Designing an antibody Fv against an ArsR/SmtB family transcription factor

A glutamate, set in a helix between a proline and an arginine, is the landmark of this site on an ArsR/SmtB family transcription factor from Microbacterium.

Target: MPGFVPTPLGENVEAAIDILGNRIRVAILGYLQAHGPALRGEIATALGLVPGTVSSQLGVLLDAGVITTDPPAEQIRPGSRVRYVAVPERIDHLYLTLGQALGVTVDR

Starting Fv: VH: EVQLVESGGGLVQPGGSLRLSCAASGYISITDIIHWVRQAPGKGLEWIGGISPVFGFTIFSPKFKGRFTISADTSKNTAYLQMNSLRAEDTAVYYCARGDPYRGFHYWGQGTLVTVSS VL: DIQMTQSPSSLSASVGDRVTITCRASSSNVNNYVHWYQQKPGKAPKLLIYSNSRLASGVPSRFSGSRSGTDFTLTISSLQPEDFATYYCQQRWLAGGVYTFGQGTKVEIK

A model of the two together, with the target as the first chain:
Amino acid sequence: MPGFVPTPLGENVEAAIDILGNRIRVAILGYLQAHGPALRGEIATALGLVPGTVSSQLGVLLDAGVITTDPPAEQIRPGSRVRYVAVPERIDHLYLTLGQALGVTVDR
Amino acid sequence: EVQLVESGGGLVQPGGSLRLSCAASGYISITDIIHWVRQAPGKGLEWIGGISPVFGFTIFSPKFKGRFTISADTSKNTAYLQMNSLRAEDTAVYYCARGDPYRGFHYWGQGTLVTVSS
Amino acid sequence: DIQMTQSPSSLSASVGDRVTITCRASSSNVNNYVHWYQQKPGKAPKLLIYSNSRLASGVPSRFSGSRSGTDFTLTISSLQPEDFATYYCQQRWLAGGVYTFGQGTKVEIK
Repeated sequence: MPGFVPTPLGENVEAAIDILGNRIRVAILGYLQAHGPALRGEIATALGLVPGTVSSQLGVLLDAGVITTDPPAEQIRPGSRVRYVAVPERIDHLYLTLGQALGVTVDR
Repeated sequence: EVQLVESGGGLVQPGGSLRLSCAASGYISITDIIHWVRQAPGKGLEWIGGISPVFGFTIFSPKFKGRFTISADTSKNTAYLQMNSLRAEDTAVYYCARGDPYRGFHYWGQGTLVTVSS
Repeated sequence: DIQMTQSPSSLSASVGDRVTITCRASSSNVNNYVHWYQQKPGKAPKLLIYSNSRLASGVPSRFSGSRSGTDFTLTISSLQPEDFATYYCQQRWLAGGVYTFGQGTKVEIK
């Protein structure tokens, strides 16, 4: 269909759709918010997911800024026990951005 | 080395406006927020709000939302605090600080003094 | 009512003393995103403890943090001359993403 191009929704709206429109990503974020920092294996076990799937999704979530690591990325060494940590401010941002795009009045 | 430098403080009359700058240097994590915190003479620390320089969103204390606005120029690694309708009780040292909710505010500037007086 | 009530407001202590400072959260459902800062006169605050119990980079191990219910405690196990300062706790609240500081505790030389 040449000539049809969806109107761009803006970077933050597109990120909100991409991150919040995926079952696995939402499940990982919900788990981390409920249980605090967690190892990849703990996430995989809790959600019944294959470790490779969790690793791939954690990479996407890190790039989106909705999670971070402890220790911080610059302090990770071979053998580090890396815990993933939800970033509530960015998660809230994406949620509210989606609400605005849908025309839902939000007041915080 | 990570460094934060505030500027733009000074003497201003009640009802006036002032814009503070916070110039950041060094690596900034995509999860970092640049925060504004003030401290009136002899008083404690008071959080104003912050901005994500990477994602552009702001967060605010309800006390300051509306009178104060926060913006950033990502090309200059600089955040701004615009203060309007200033009052005597806004007299304080204004700090910028950098951090995220898990790690806290791990870098601070040295502060810039704002004095609101006739 | 999102408040961190810090106590005591001041204390006097000698070098070598064990010092404890408490912040109480006004809500019973608080997370561990409580941070502790040290501030000396004329200087910016310095992060000591993040997320309740994690020691910030470069901070001596005599500083520690702990939690019991809604009470968060900063402990200095053996006070040193450079530890005379004002200490603040800070909470980030999930509702609205608001940060609040405690009122501060001034630690003075006896």

Binder residues carry HC (heavy chain) or LC (light chain), and unmarked residues, such as that glutamate, E89, are the target's. Numbering runs sequentially along each chain. Every structure and every effect on binding here is computed, not measured. Each round mutates the working design, the best so far, and is compared with it.

1. How would you characterise the predicted impact of HC R103Y on the bound state? It is stabilised. In CDR-H3, the arginine hydrogen-bonds to T68 and the backbone of T69, and packs against P72. Tyrosine gives up the T68 bond, keeps the other contacts and also rests against D70. Its broad ring may fit this strand and loop more snugly than a flexible side chain does. The mutation joins the working design.

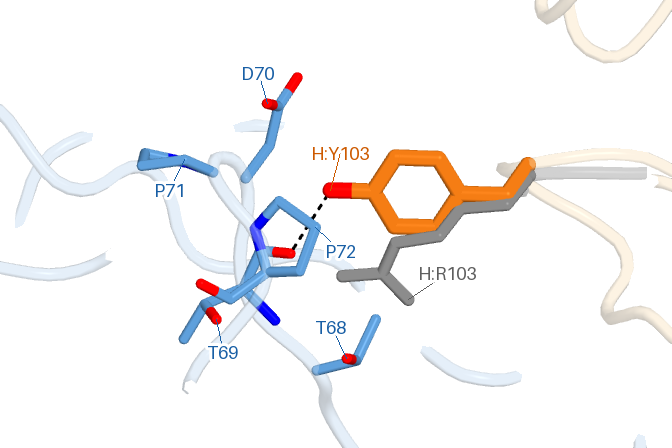
HC R103Y beside T68, T69, D70 and P72, with the old side chain gray, the new one orange and the target blue. Throughout, dashed lines are the polar contacts of just the one model drawn; some don't hold up in repeat predictions, and the text doesn't count them.

2. Does HC T31L + LC G96S + LC Y99K leave the predicted affinity intact? No, it drops sharply, and the variant is discarded. HC T31 lies against G65 and V87, LC G96 grazes R108, and LC Y99 both packs against E89 and hydrogen-bonds to it. The variant has no reliable pose, so its contacts are unknown. Lysine complements the charge of E89 but lacks the ring, one possible cost among three changes.

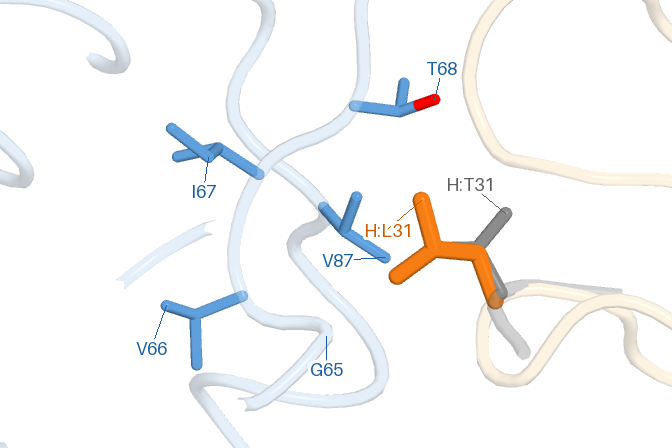
HC T31L near G65 and V87, overlaid on the working design's pose.

3. Is HC I33V + HC F57I + LC R54G predicted to bind more strongly or more weakly than the working design? Much more weakly, and it is set aside. HC I33 only brushes E89, but HC F57 covers E89, R90 and H93, and LC R54 forms a salt bridge with D70. No dependable complex emerges. Removing a ring and a charge pair together plausibly undermines two parts of the interface.

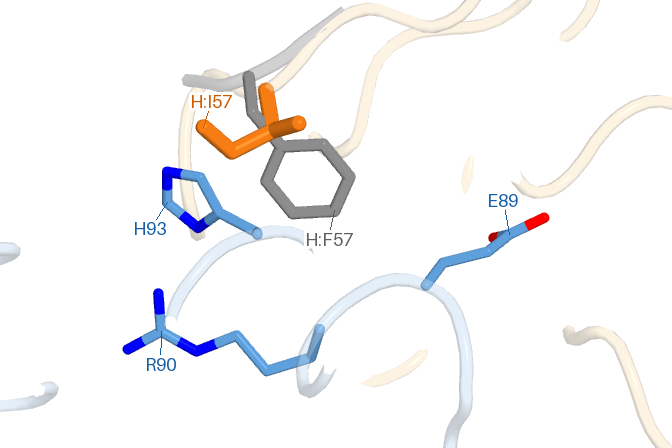
HC F57I near E89, R90 and H93, overlaid on the working design's pose.

4. Pick the right word for the predicted binding of HC F55D + HC F57P + LC R54A: stronger or weaker? Weaker, by a wide margin, so none is kept. CDR-H2 loses two rings, one against G65 and R90, the other against E89, R90 and H93. Alanine cannot pair with D70, and proline may distort the loop. With the pose uncertain, the blame cannot be divided.

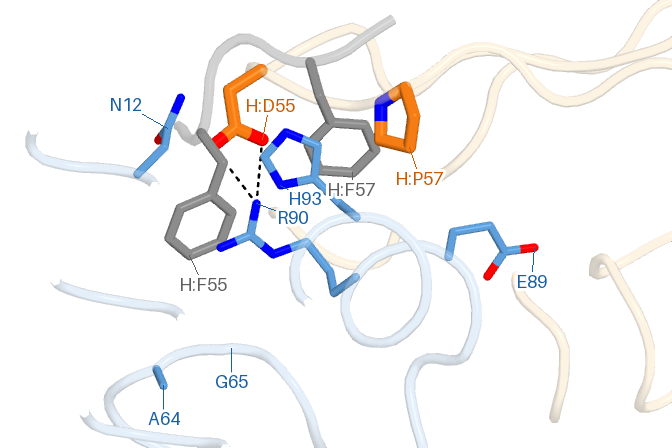
HC F55D + HC F57P with G65, E89, R90 and H93.

5. How is HC F57Y + HC I59P + HC Y102F expected to alter recognition of the target? It worsens greatly, and the working design stands. The position of the Fv becomes uncertain. HC Y102 packs against P37, D70 and V85 and hydrogen-bonds to D70, and phenylalanine lacks its hydroxyl. Proline replaces an isoleucine touching E89 and restricts the backbone. Either could outweigh whatever the added hydroxyl at HC 57 does.

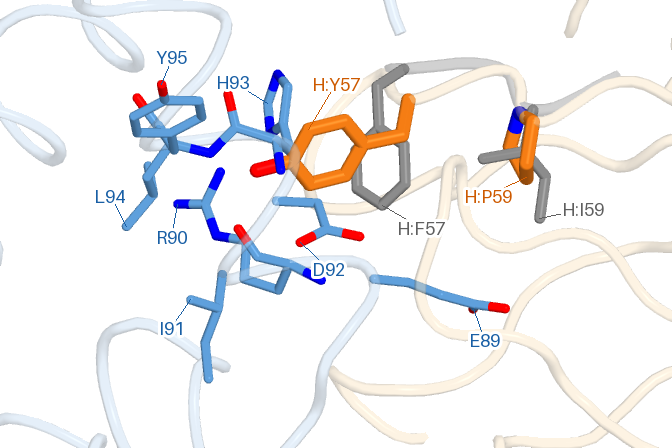
HC F57Y + HC I59P near E89, R90 and H93, overlaid on the working design's pose.

6. Is HC I59K + LC Y50L + LC Y99W predicted to be the better binder? No, it is predicted far worse and is dropped. HC I59 and LC Y99 both lean on E89, while the framework residue LC Y50 hardly reaches D70. No trustworthy pose shows the new contacts. Tryptophan is bulkier than tyrosine and places its hydrogen-bond donor differently, so it may fit poorly, even with a lysine added near the acid.

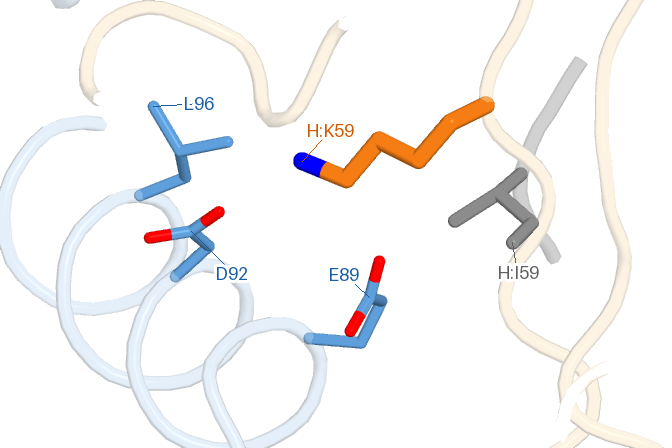
HC I59K near E89, D92 and L96.

7. What is the predicted impact of HC I33Y + HC I59V + HC P101N on the bound state? It is heavily destabilised, and nothing carries forward. All three original residues meet E89, HC I33 only lightly, and HC P101 also packs against P88. A larger ring, a shorter branch and a polar amide may together spoil the fit around the glutamate, though there is no convincing pose to check.

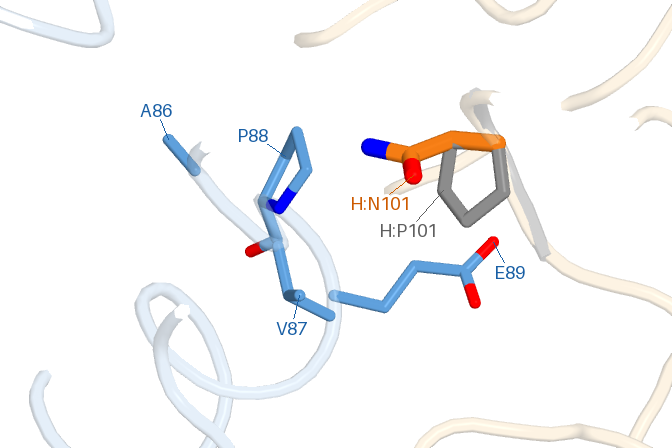
HC P101N near P88 and E89, overlaid on the working design's pose.

8. Does predicted affinity survive HC I33V + LC G96N + LC Y99S? No, it falls steeply, with no settled binding position, and the variant is rejected. HC I33 and LC G96 make only glancing contacts, with E89 and R108 respectively. Serine keeps a hydroxyl at LC 99 but probably cannot reach E89 as tyrosine does. Losing glycine's flexibility in CDR-L3 could also matter.

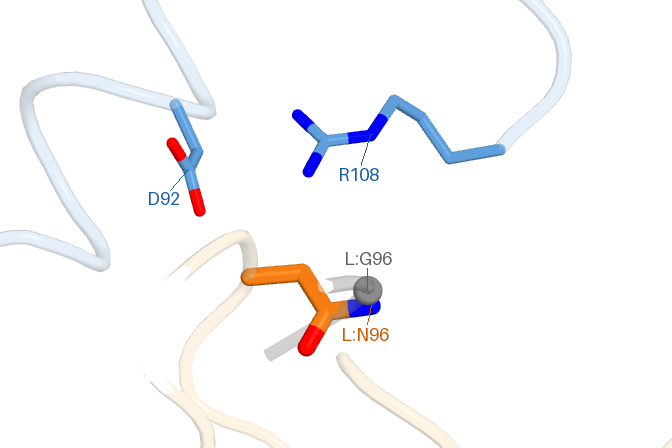
LC G96N near D92 and R108, overlaid on the working design's pose.

9. Is HC P101A a stronger or weaker predicted binder than the working design? Stronger. The proline packs against P88 and E89. Alanine keeps the P88 contact and hydrogen-bonds to E89 through its backbone, using an amide hydrogen that proline lacks. That bond is the likely gain, although LC R92 loses its salt bridge with E89. Asparagine also has this hydrogen, so round 7 may reflect its bulk or its companions. The alanine is kept.

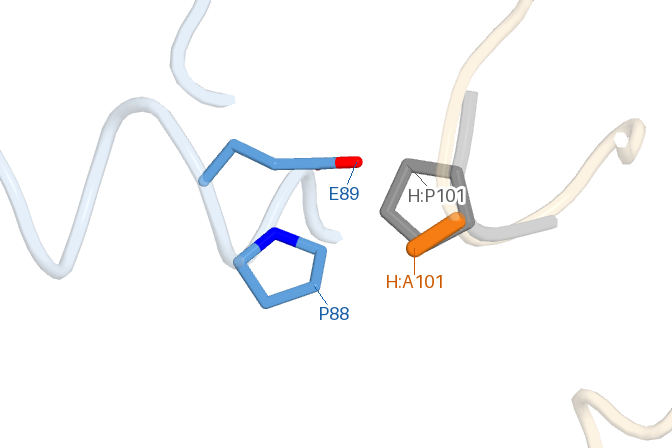
HC P101A with P88 and E89.

10. Which word fits the predicted binding of HC I30K + HC F57Y + LC L94K: stronger or weaker? Stronger, and all three are adopted. At HC 30, lysine still touches G65 and trades packing on D63 for a hydrogen bond to its backbone. HC Y57 preserves the ring's contacts with E89, R90 and H93 and adds a bond to the R90 backbone. LC K94 skims Q33 and P88, where leucine had no lasting contact. The new bonds may share the credit, and the tyrosine's companions now look the likelier trouble in round 5.

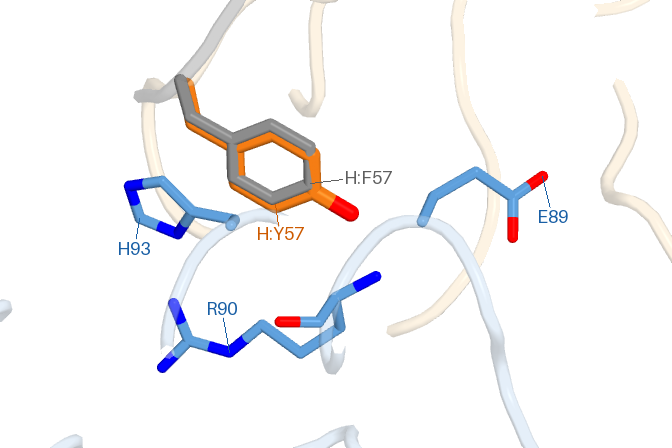
HC F57Y with E89, R90 and H93.

11. How does HC F55D + HC Y57F + LC A95S alter predicted recognition? It worsens, so the working design is unchanged. HC D55 forms a salt bridge with R90 but gives up the ring's packing against A64, G65 and R90. HC F57 retains only H93, losing the E89 and R90 contacts. LC 95 shifts from grazing D92 to grazing R108. One charge pair apparently cannot repay the lost packing and backbone bond.

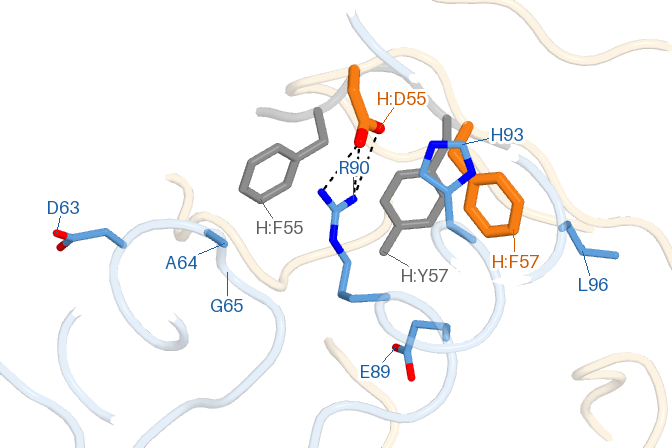
HC Y57F + HC F55D with A64, G65, E89, R90 and H93.

12. Is LC Y50N + LC R92Y + LC W93D predicted to be the better binder? Yes, and all three stay. By now LC R92 only packs against P88, whereas tyrosine covers P88 and E89 and hydrogen-bonds to the target's D92. LC 50 has no stable contact before or after, and LC 93 loses a faint touch on P88. Elsewhere, LC N31 bonds to the Q33 backbone, LC Y33 packs against P37, and LC K94 against P88. The new tyrosine is a plausible contributor, but the other mutations may help reseat the light chain.

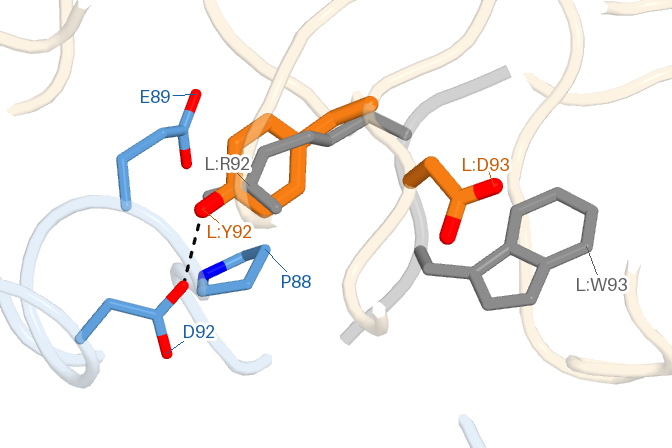
LC R92Y + LC W93D with the target's P88, E89 and D92.

13. How would you characterise the predicted effect of HC Y27K on the bound state? It is essentially unaltered, and the mutation is not kept. This CDR-H1 tyrosine just reaches E74, and lysine makes no persistent contact, though LC Y33 gains packing on V85. A positive charge near an acid seems to offer little unless the two actually pair.

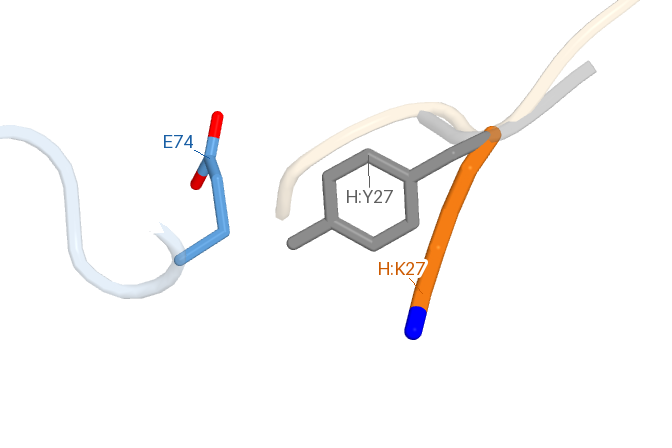
HC Y27K near E74.

14. Does HC Y103R leave the predicted affinity intact? Yes, it is about the same, and tyrosine remains. Reversing round 1 restores the T68 hydrogen bond and keeps the T69 backbone bond, but loses P72 packing. HC K30 also loses a salt bridge that it makes with D63 in the working design. Tyrosine's earlier advantage may depend on its surroundings, since here it no longer packs against D70.

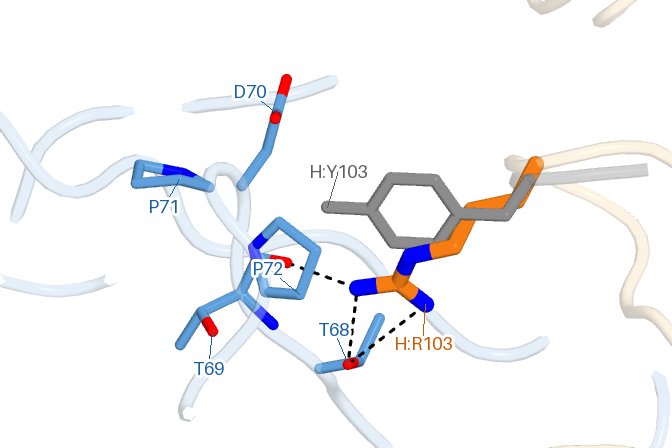
HC Y103R with T68, T69, D70 and P72.

15. Is HC F55N predicted to bind more strongly or more weakly than the working design? More weakly, so phenylalanine stays. Its ring lies against A64, G65 and R90, whereas asparagine only brushes N12, R90 and H93. HC K30 and HC T31 gain backbone bonds to R90, and HC K30 packs against D63. However, the D63 salt bridge, the HC Y57 bond to R90 and the LC K94 packing on P88 disappear. As with aspartate, a small polar side chain seems unable to replace a ring that may also steady its neighbours.

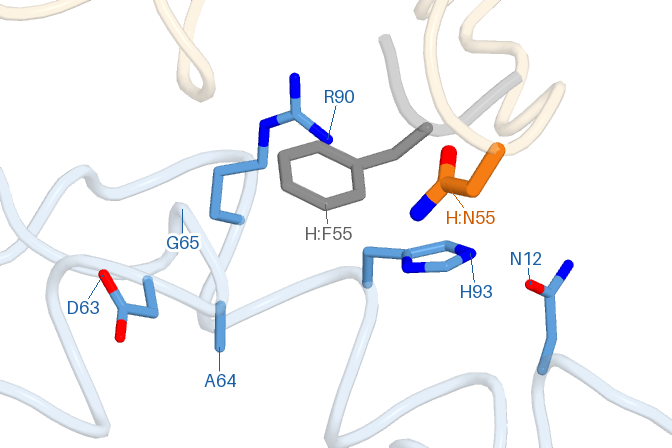
HC F55N with N12, A64, G65, R90 and H93.

The best design comes from round 12 and carries HC I30K + HC F57Y + HC P101A + HC R103Y + LC Y50N + LC R92Y + LC W93D + LC L94K. Its modelled interface is confident, and its predicted binding is far better than that of the starting Fv.

Final Fv: VH: EVQLVESGGGLVQPGGSLRLSCAASGYISKTDIIHWVRQAPGKGLEWIGGISPVFGYTIFSPKFKGRFTISADTSKNTAYLQMNSLRAEDTAVYYCARGDAYYGFHYWGQGTLVTVSS VL: DIQMTQSPSSLSASVGDRVTITCRASSSNVNNYVHWYQQKPGKAPKLLINSNSRLASGVPSRFSGSRSGTDFTLTISSLQPEDFATYYCQQYDKAGGVYTFGQGTKVEIK

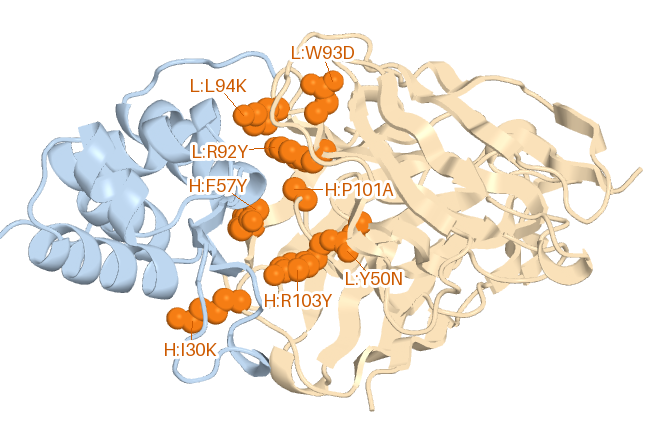
The whole final complex, with the target pale blue, the binder pale orange and side chains that differ from the start as orange spheres.

What does this target want? Along the helix from P88 to H93, the predictions favor rings that both pack and hydrogen-bond: tyrosines at HC 57, LC 92 and LC 99. They also favor a small residue at HC 101 with its backbone amide free for E89, and phenylalanine at HC 55 to cover A64, G65 and R90. Around D70, they support keeping HC Y102 and LC R54, with tyrosine or arginine at HC 103 bonding to the T69 backbone. At the edges, the favored design has lysines at HC 30, paired with D63, and LC 94, against P88.

The clearest thing to avoid is a small polar residue at HC 55. Be wary also of prolines at HC 57 or HC 59, and of replacing LC R54, LC Y99 or HC Y102. Those changes accompany large predicted losses, but only in combination with others, so their individual costs remain uncertain.